# Side-chain replacements in a minibinder against a bacterial transcriptional repressor

The target was a bacterial transcriptional repressor: MKRKTQQRQAIQSVLGKAMGPLTIPEIHREALRYSPGLGIATVYRTVRDMLEQCAILQIGIPGEIPRYEDAHRSHHHFFQCRVCSRVFEVHECPTDLHRLVPEGFELEDHEVFLFGRCKDCRGVPADMHPAKPAETIDM

The starting minibinder was: GRPGLREVYSEEDLRRIEEIIARNNPALVELYREVAEGRAEDNIVERDGVRYLFDNSYPEALLIFARDLRTGERAVPVVDLENDDFFINPIPPQ

The two are predicted to dock like this:
Amino acid sequence: MKRKTQQRQAIQSVLGKAMGPLTIPEIHREALRYSPGLGIATVYRTVRDMLEQCAILQIGIPGEIPRYEDAHRSHHHFFQCRVCSRVFEVHECPTDLHRLVPEGFELEDHEVFLFGRCKDCRGVPADMHPAKPAETIDM
Amino acid sequence: GRPGLREVYSEEDLRRIEEIIARNNPALVELYREVAEGRAEDNIVERDGVRYLFDNSYPEALLIFARDLRTGERAVPVVDLENDDFFINPIPPQ
């Protein structure tokens, strides 16, 4: 029981400190820093449990595997780094999206996904982009 | 290509995986056997409109990524070798 509590707390801490929503492999990699030997199945189980308890939210980004974030965060727009593939929350909202709407069309909703290079990856050649994980190829 | 299941899991673990699946989700047993016996390219099997990817990236677990090709519905059955457990992670639609 104490080990499972410490593993859950490690995962909660990773999600609470993240700069944006994380995939399960990303959660696992970061949580290993707090809990060496943490298994990937434990992360899957913990994420499922936290979703059921409404402690986290699943974030869907088109063309990407599911990501997760702490439920107490405000809903924001997202920026994906094309070099390191990390996703960051963007707290600013565009104020003039109606300019993009064709005449006679009614805007009902929007989502903003930005792509580029994060501050850690500026100046990195574009051909250094990591290969997509196998699970995103077929999902 | 992806390494076959026999390149990652011991014969004992391959039997343990089958036993866990048979106990918890018998419908997956035949698909697992097909992959474990090396009869599925890249560890991918399609059955009844569902695509399954048997991901052997982690020696302590077998992840089974499932996608219904008609609806796009997804789920991840997980075989947890460390705890002799089986569960399914749903992937809710957006």

All structures were computer models, and every effect on binding was predicted from them rather than measured.

## The loops and tail

The first mutant carried Y58F and Q94K, and what they did to predicted binding was weaken it. F58 lay against target H28 and I40 as the tyrosine had, but K94 lost the glutamine's hydrogen bond to the target G60 backbone, and binder P92 lost its backbone bond to target Q58. A loosened tail may explain the result, although the missing tyrosine hydroxyl could also have mattered. The starting sequence remained the working design.

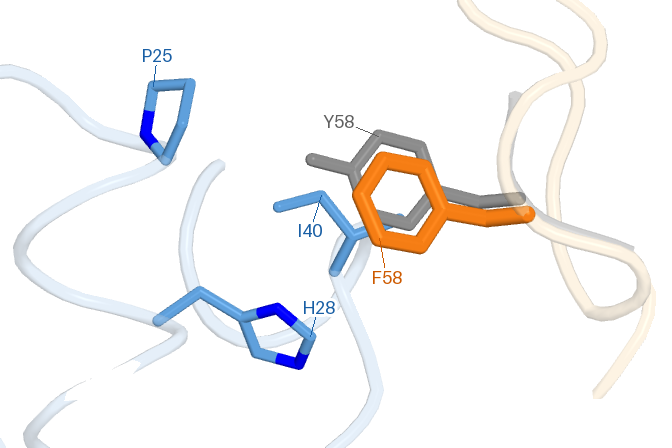
Y58F beside target P25, H28 and I40, with the old side chain gray, the new one orange and target residues blue. Each close-up shows one of several predicted models, with close polar atoms joined by dashes; only those that persist from model to model count as bonds in the text.

The predicted outcome for N83D with P92A, compared with the working design, was a gain. Loop residue N83 had only grazed target R45, whereas D83 formed salt bridges with target K4 and R45. A92 kept the backbone bond to target Q58, while binder P90 came away from target R48. The added charge pairing was the likelier cause, though neither replacement was tested alone. Both entered the working design.

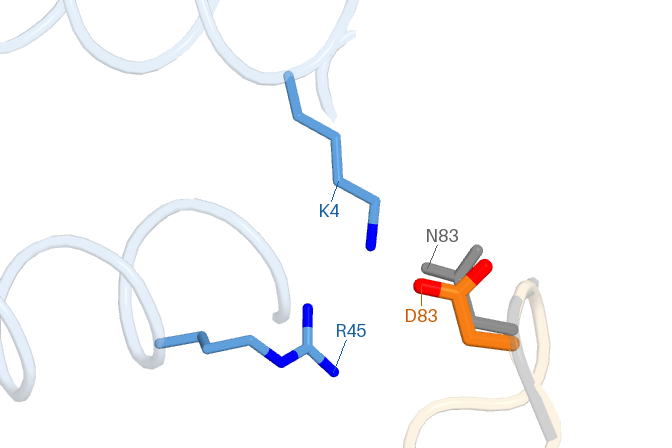
N83D with target K4 and R45.

## The sheet and its borders

Introduced into the binder, F65L and Q94N gave a modelled affinity that was compromised. On strand 3, F65 had rested against target E135, which the smaller leucine hardly reached, and binder D55 now sat near that same negative charge. N94 still touched target G60, so the trouble may have centred on position 65. The pair was dropped.

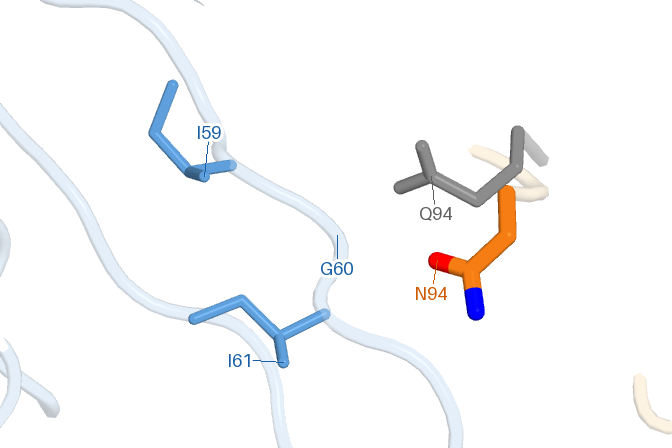
Q94N with target I59, G60 and I61.

The computed effect of R51N with R74Y on affinity was detrimental. Y74, on strand 4, settled against target P66 and I137, where the arginine had made only glancing contacts, and N51 brushed target M139. However, binder A92 lost its backbone bond to target Q58. That loss, or the removal of two positive charges, may have outweighed the new packing, and neither replacement was kept.

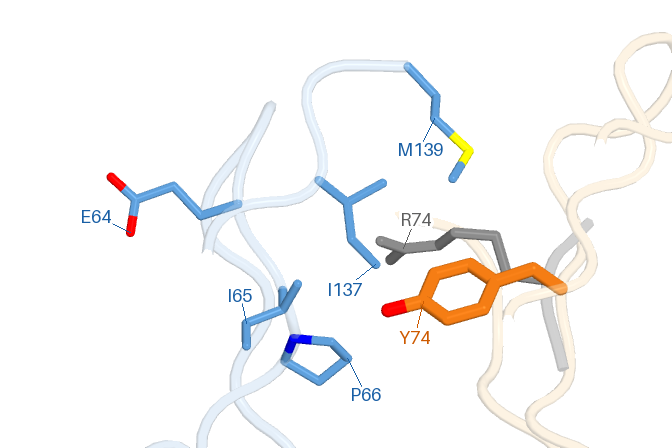
R74Y with target E64, I65, P66, I137 and M139.

When E60F and Q94Y were applied, binding was predicted to weaken greatly. Loop residue E60 had lain against target G39 and hydrogen-bonded to the target I40 backbone, while Q94 had touched target G60. The mutant could not be placed reliably, so its contacts were unknown. A phenylalanine side chain cannot make the glutamate's hydrogen bond, which offered one possible explanation.

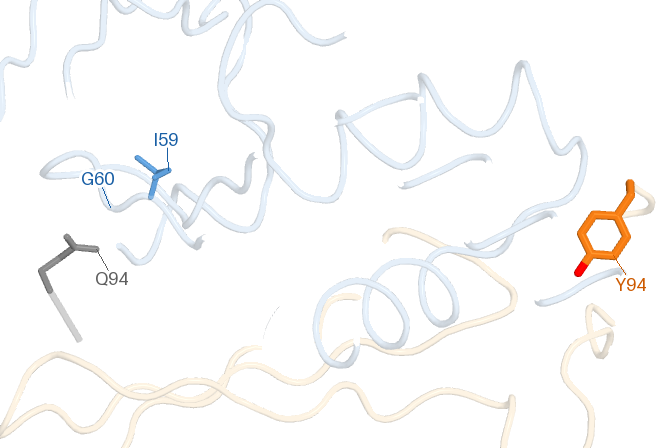
Q94Y laid onto the working design's pose, near target I59 and G60.

As a result of Y58A and F87M, predicted affinity decreased sharply. Y58 had covered target H28 and I40, and F87, on strand 5, had leaned on target Y44 and R45. No dependable binding arrangement emerged. Removing both rings plausibly cost too much packing surface, but their shares could not be separated.

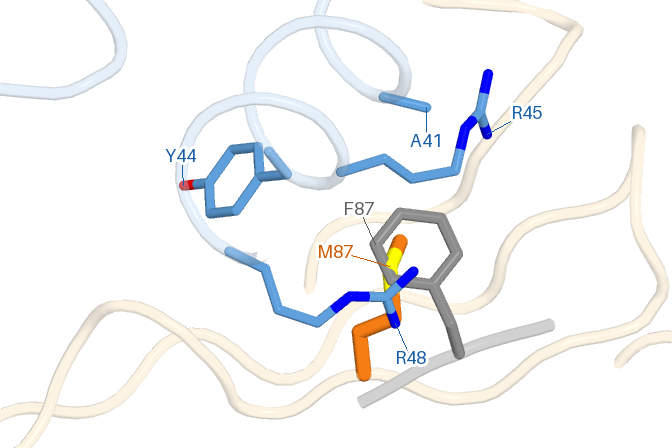
F87M with target A41, Y44, R45 and R48.

What F65V and R74I did to modelled binding was weaken it severely. F65 had met target E135, and R74 had skimmed target E64, I65 and P66. Valine and isoleucine generally suit strands, but may have been too short to reach the target here. The mutant's position was too uncertain to confirm this.

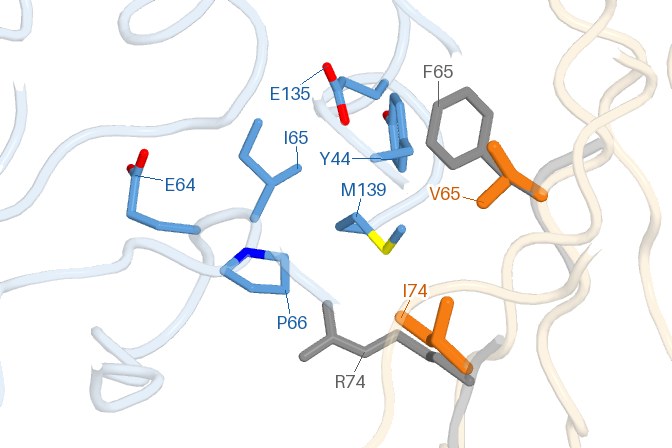
R74I and F65V laid onto the working design's pose, near target Y44, E64, I65, P66, E135 and M139.

For A61Y with I88Y, the predicted outcome against the working design was a large loss. A61, on strand 3, had sat just within reach of target I40 and A41, and I88, on strand 5, had grazed target R48. A tyrosine may not have fitted in the alanine's space, although there was no trustworthy complex in which to check.

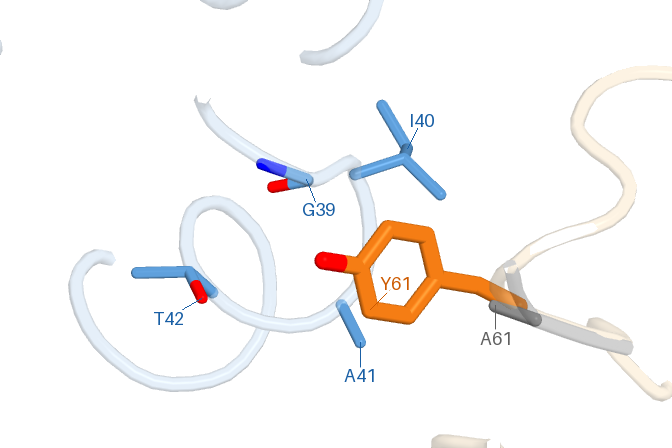
A61Y laid onto the working design's pose, near target G39, I40, A41 and T42.

Placed in the binder, F65R and R74M gave a computed affinity that was reduced. R65 formed a salt bridge with target E135 and a hydrogen bond with target Y44, and M74 packed against target I137. These favorable-looking contacts did not explain the result. In general, new polar bonds must repay the cost of shedding water, and they need not be worth more than an aromatic ring's packing.

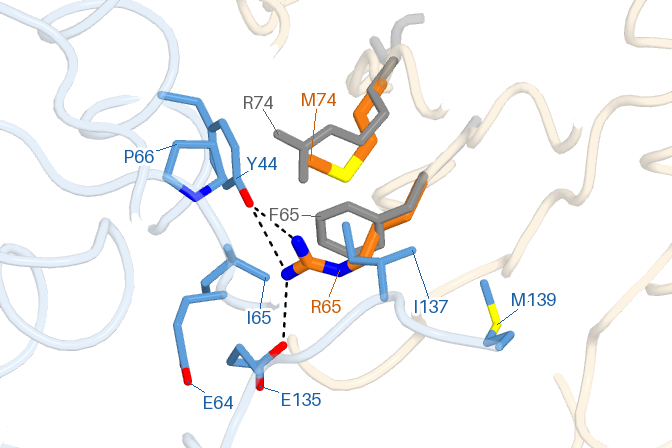
F65R and R74M with target Y44, E64, I65, P66, E135, I137 and M139.

The expected effect of D80I and I88Q on affinity was strongly detrimental. D80, on strand 4, had touched target A41 and formed a salt bridge with target R45, whereas I88 had hardly met the target. The mutant found no convincing placement. Isoleucine cannot pair with arginine's charge, making D80I the more obvious suspect, though I88Q could have contributed. The working design still held only N83D and P92A.

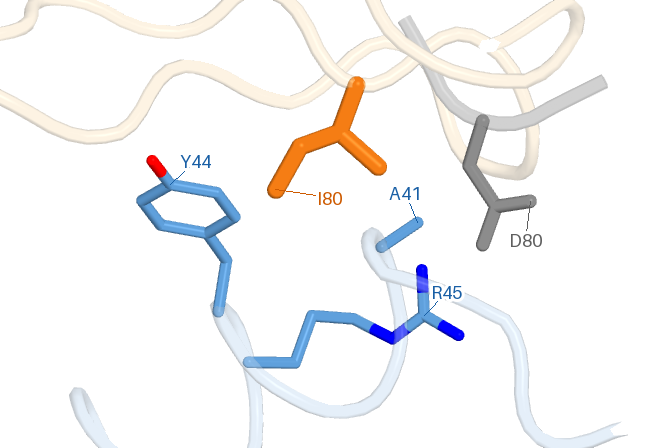
D80I with target A41, Y44 and R45.

## Strand 5 and the surrounding surface

When A27P and N89F were applied, binding was predicted to strengthen. N89, on strand 5, had touched target Y44 and hydrogen-bonded to its backbone. F89 gave up that bond but spread across target Y44, V47, R48, L51 and Y68, a largely hydrophobic patch well suited to an aromatic ring. Binder P90 also regained its contact with target R48. Position 27, in helix 2, had no lasting target contact before or after, so F89 was the probable source of the gain, though no mutant isolated it. Both replacements joined the working design.

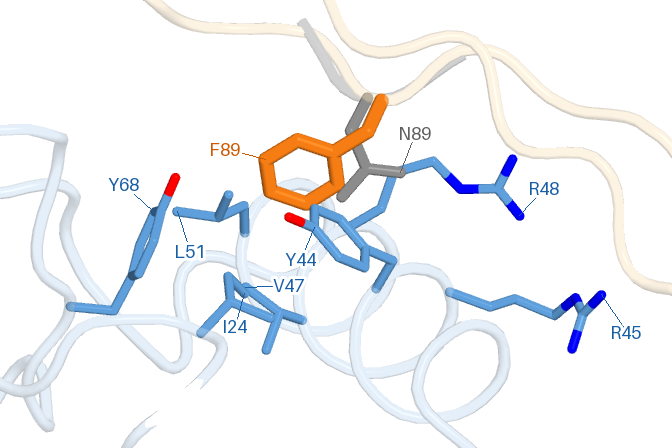
N89F with target I24, Y44, R45, V47, R48, L51 and Y68.

Following R67E and D68N, predicted affinity roughly held. On strand 3, R67 had packed against target M139 and hydrogen-bonded to its backbone, and E67 did neither. Position 68 stayed out of contact. The link to the last residue of the target chain therefore seemed dispensable. The working design was left unchanged.

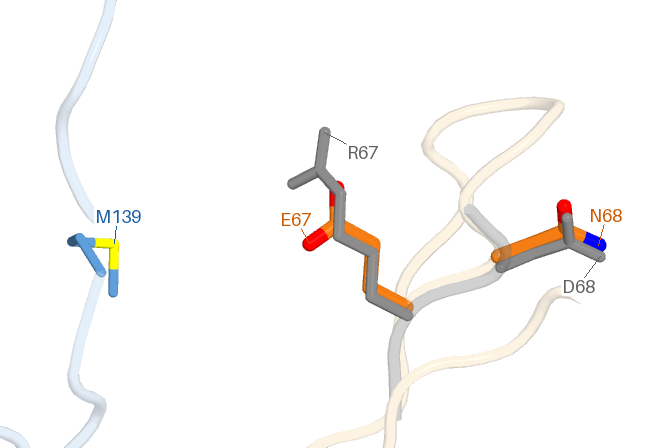
R67E and D68N with target M139.

What Y52E and P90V did to computed binding was leave it about as it was. The mutant lost a faint contact between Y52, on strand 2, and target M139, along with the packing of P90 against target R48. Both contacts appeared peripheral, and the pair was not adopted.

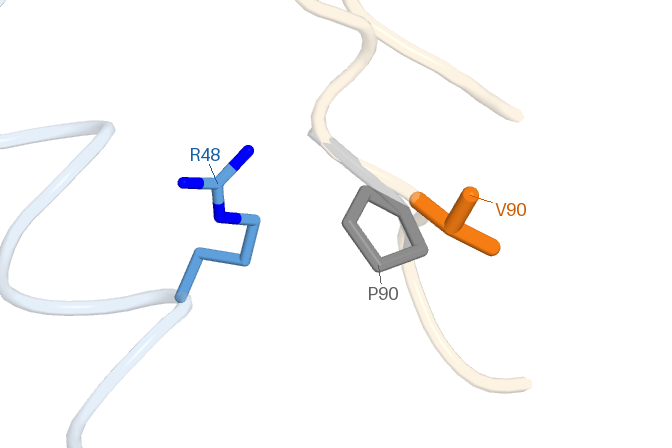
P90V with target R48.

The modelled outcome for Y58L with F89D, relative to the working design, was a heavy loss. Leucine removed the ring that had faced target H28 and I40, and aspartate put a charge where F89 had met target V47, L51 and their neighbors. Burying a carboxylate there would probably be costly, but no reliable complex was obtained and either replacement could have done the damage.

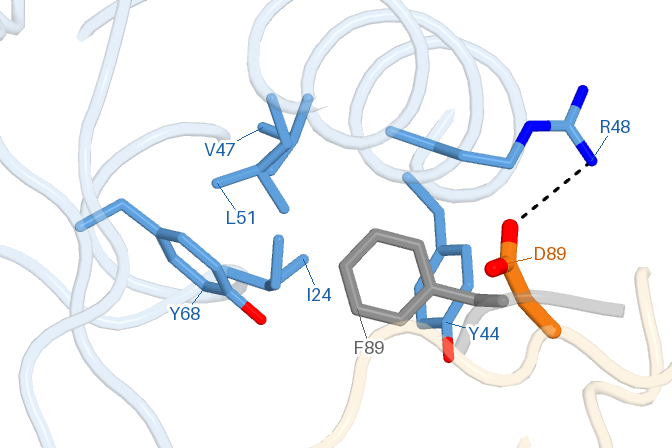
F89D with target I24, Y44, V47, R48, L51 and Y68.

Introduced together, E82L and F87E gave a predicted affinity that was impaired. E87 gained a salt bridge with target R48 and still lay against target R45, but lost the phenylalanine's contact with target Y44. L82, like the glutamate before it, only skimmed target G37 and G39. This suggested that ring packing at position 87 was worth more than another charge pair.

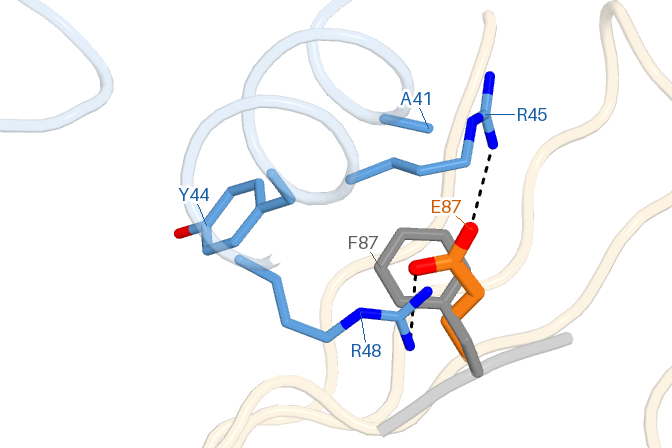
F87E with target A41, Y44, R45 and R48.

## Around target G39 and I40

The computed effect of D55E with L63F on affinity was highly detrimental. F63, on strand 3, touched target I40 and Y44 as leucine had, but binder Y58 left target H28, and binder E60 lost its hold on target G39 and I40. E55 also brought its negative charge near target E135. The bulkier ring may have displaced the neighboring loop, with repulsion adding to the cost.

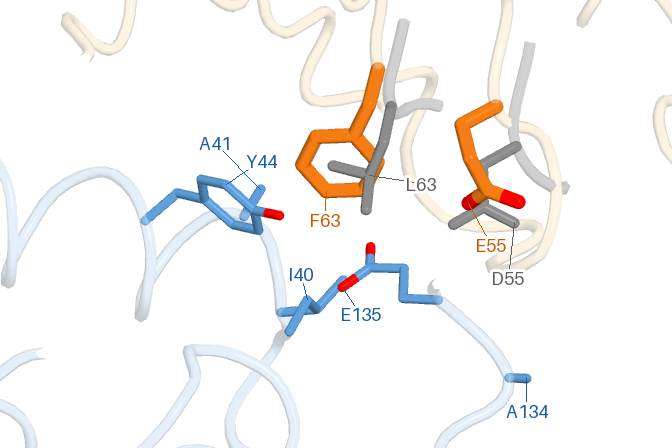
L63F and D55E with target I40, A41, Y44, A134 and E135.

When Y58I and F89M were applied, binding was expected to weaken markedly. I58 kept target I40 but lost target H28, and M89 kept most of the phenylalanine's partners but not target L51. Binder E60 again separated from target G39 and I40, and binder L63 also left target I40. As in the previous mutant, the loss of contacts at unchanged positions may have accounted for much of the decline.

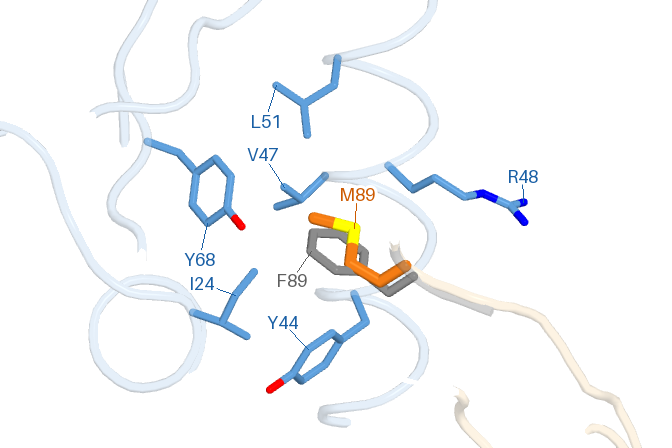
F89M with target I24, Y44, V47, R48, L51 and Y68.

With E82D and I88V, modelled affinity essentially held. The shorter D82 gave up light contacts with target G37, G39 and T42, while V88 grazed target R48 as isoleucine had. These marginal positions seemed to tolerate conservative replacements, and the working design was retained.

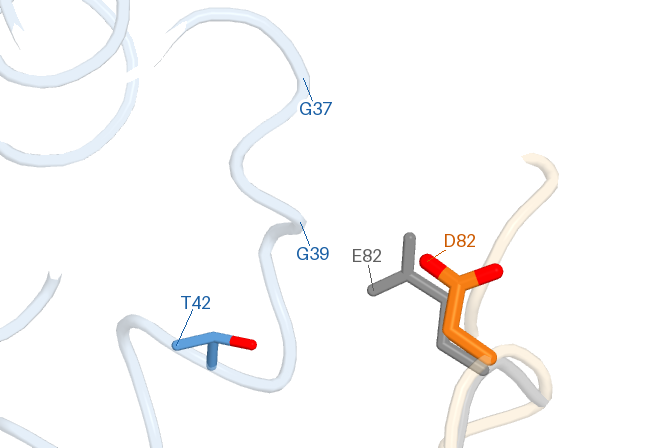
E82D with target G37, G39 and T42.

## The whole interface

The best design carried A27P, N83D, N89F and A92 in place of P92. Its interface was modelled with confidence, and it was predicted to bind far better than the starting minibinder.

Its sequence was: GRPGLREVYSEEDLRRIEEIIARNNPPLVELYREVAEGRAEDNIVERDGVRYLFDNSYPEALLIFARDLRTGERAVPVVDLEDDDFFIFPIAPQ

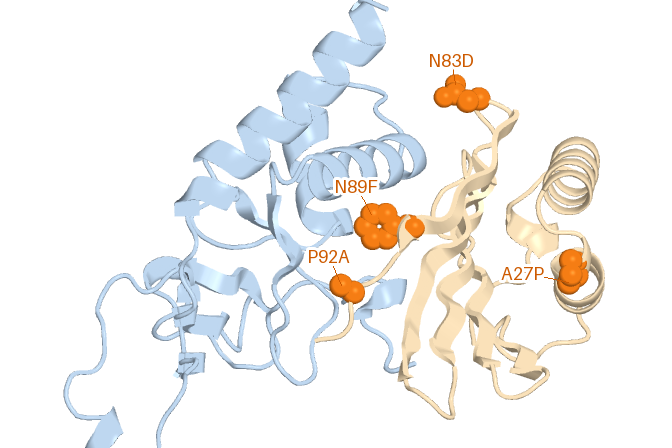
The final complex, with the target pale blue, the binder pale orange and side chains that differ from the start as orange spheres.

The predictions favored a binder that covered target Y44 and its helix with nonpolar side chains: L63, V76 and V78, plus phenylalanines at 87 and 89, the latter reaching target V47, L51 and Y68. They also favored aspartates at binder positions 80, 83 and 85 around target R45, a loop with Y58 against target H28 and E60 bonded to the target I40 backbone, and a tail whose backbone bonded to target Q58. Phenylalanine remained the preferred residue at binder position 65, whereas contacts with target M139 seemed to count for little.

Because the replacements came in pairs, lessons about single positions remained inferences. Within that limit, the predictions argued against giving up the binder's rings at 58, 65, 87 or 89, placing acids at 87 or 89, adding bulk at 61 or 63, and trading the acids at 60 or 80 for hydrophobic side chains.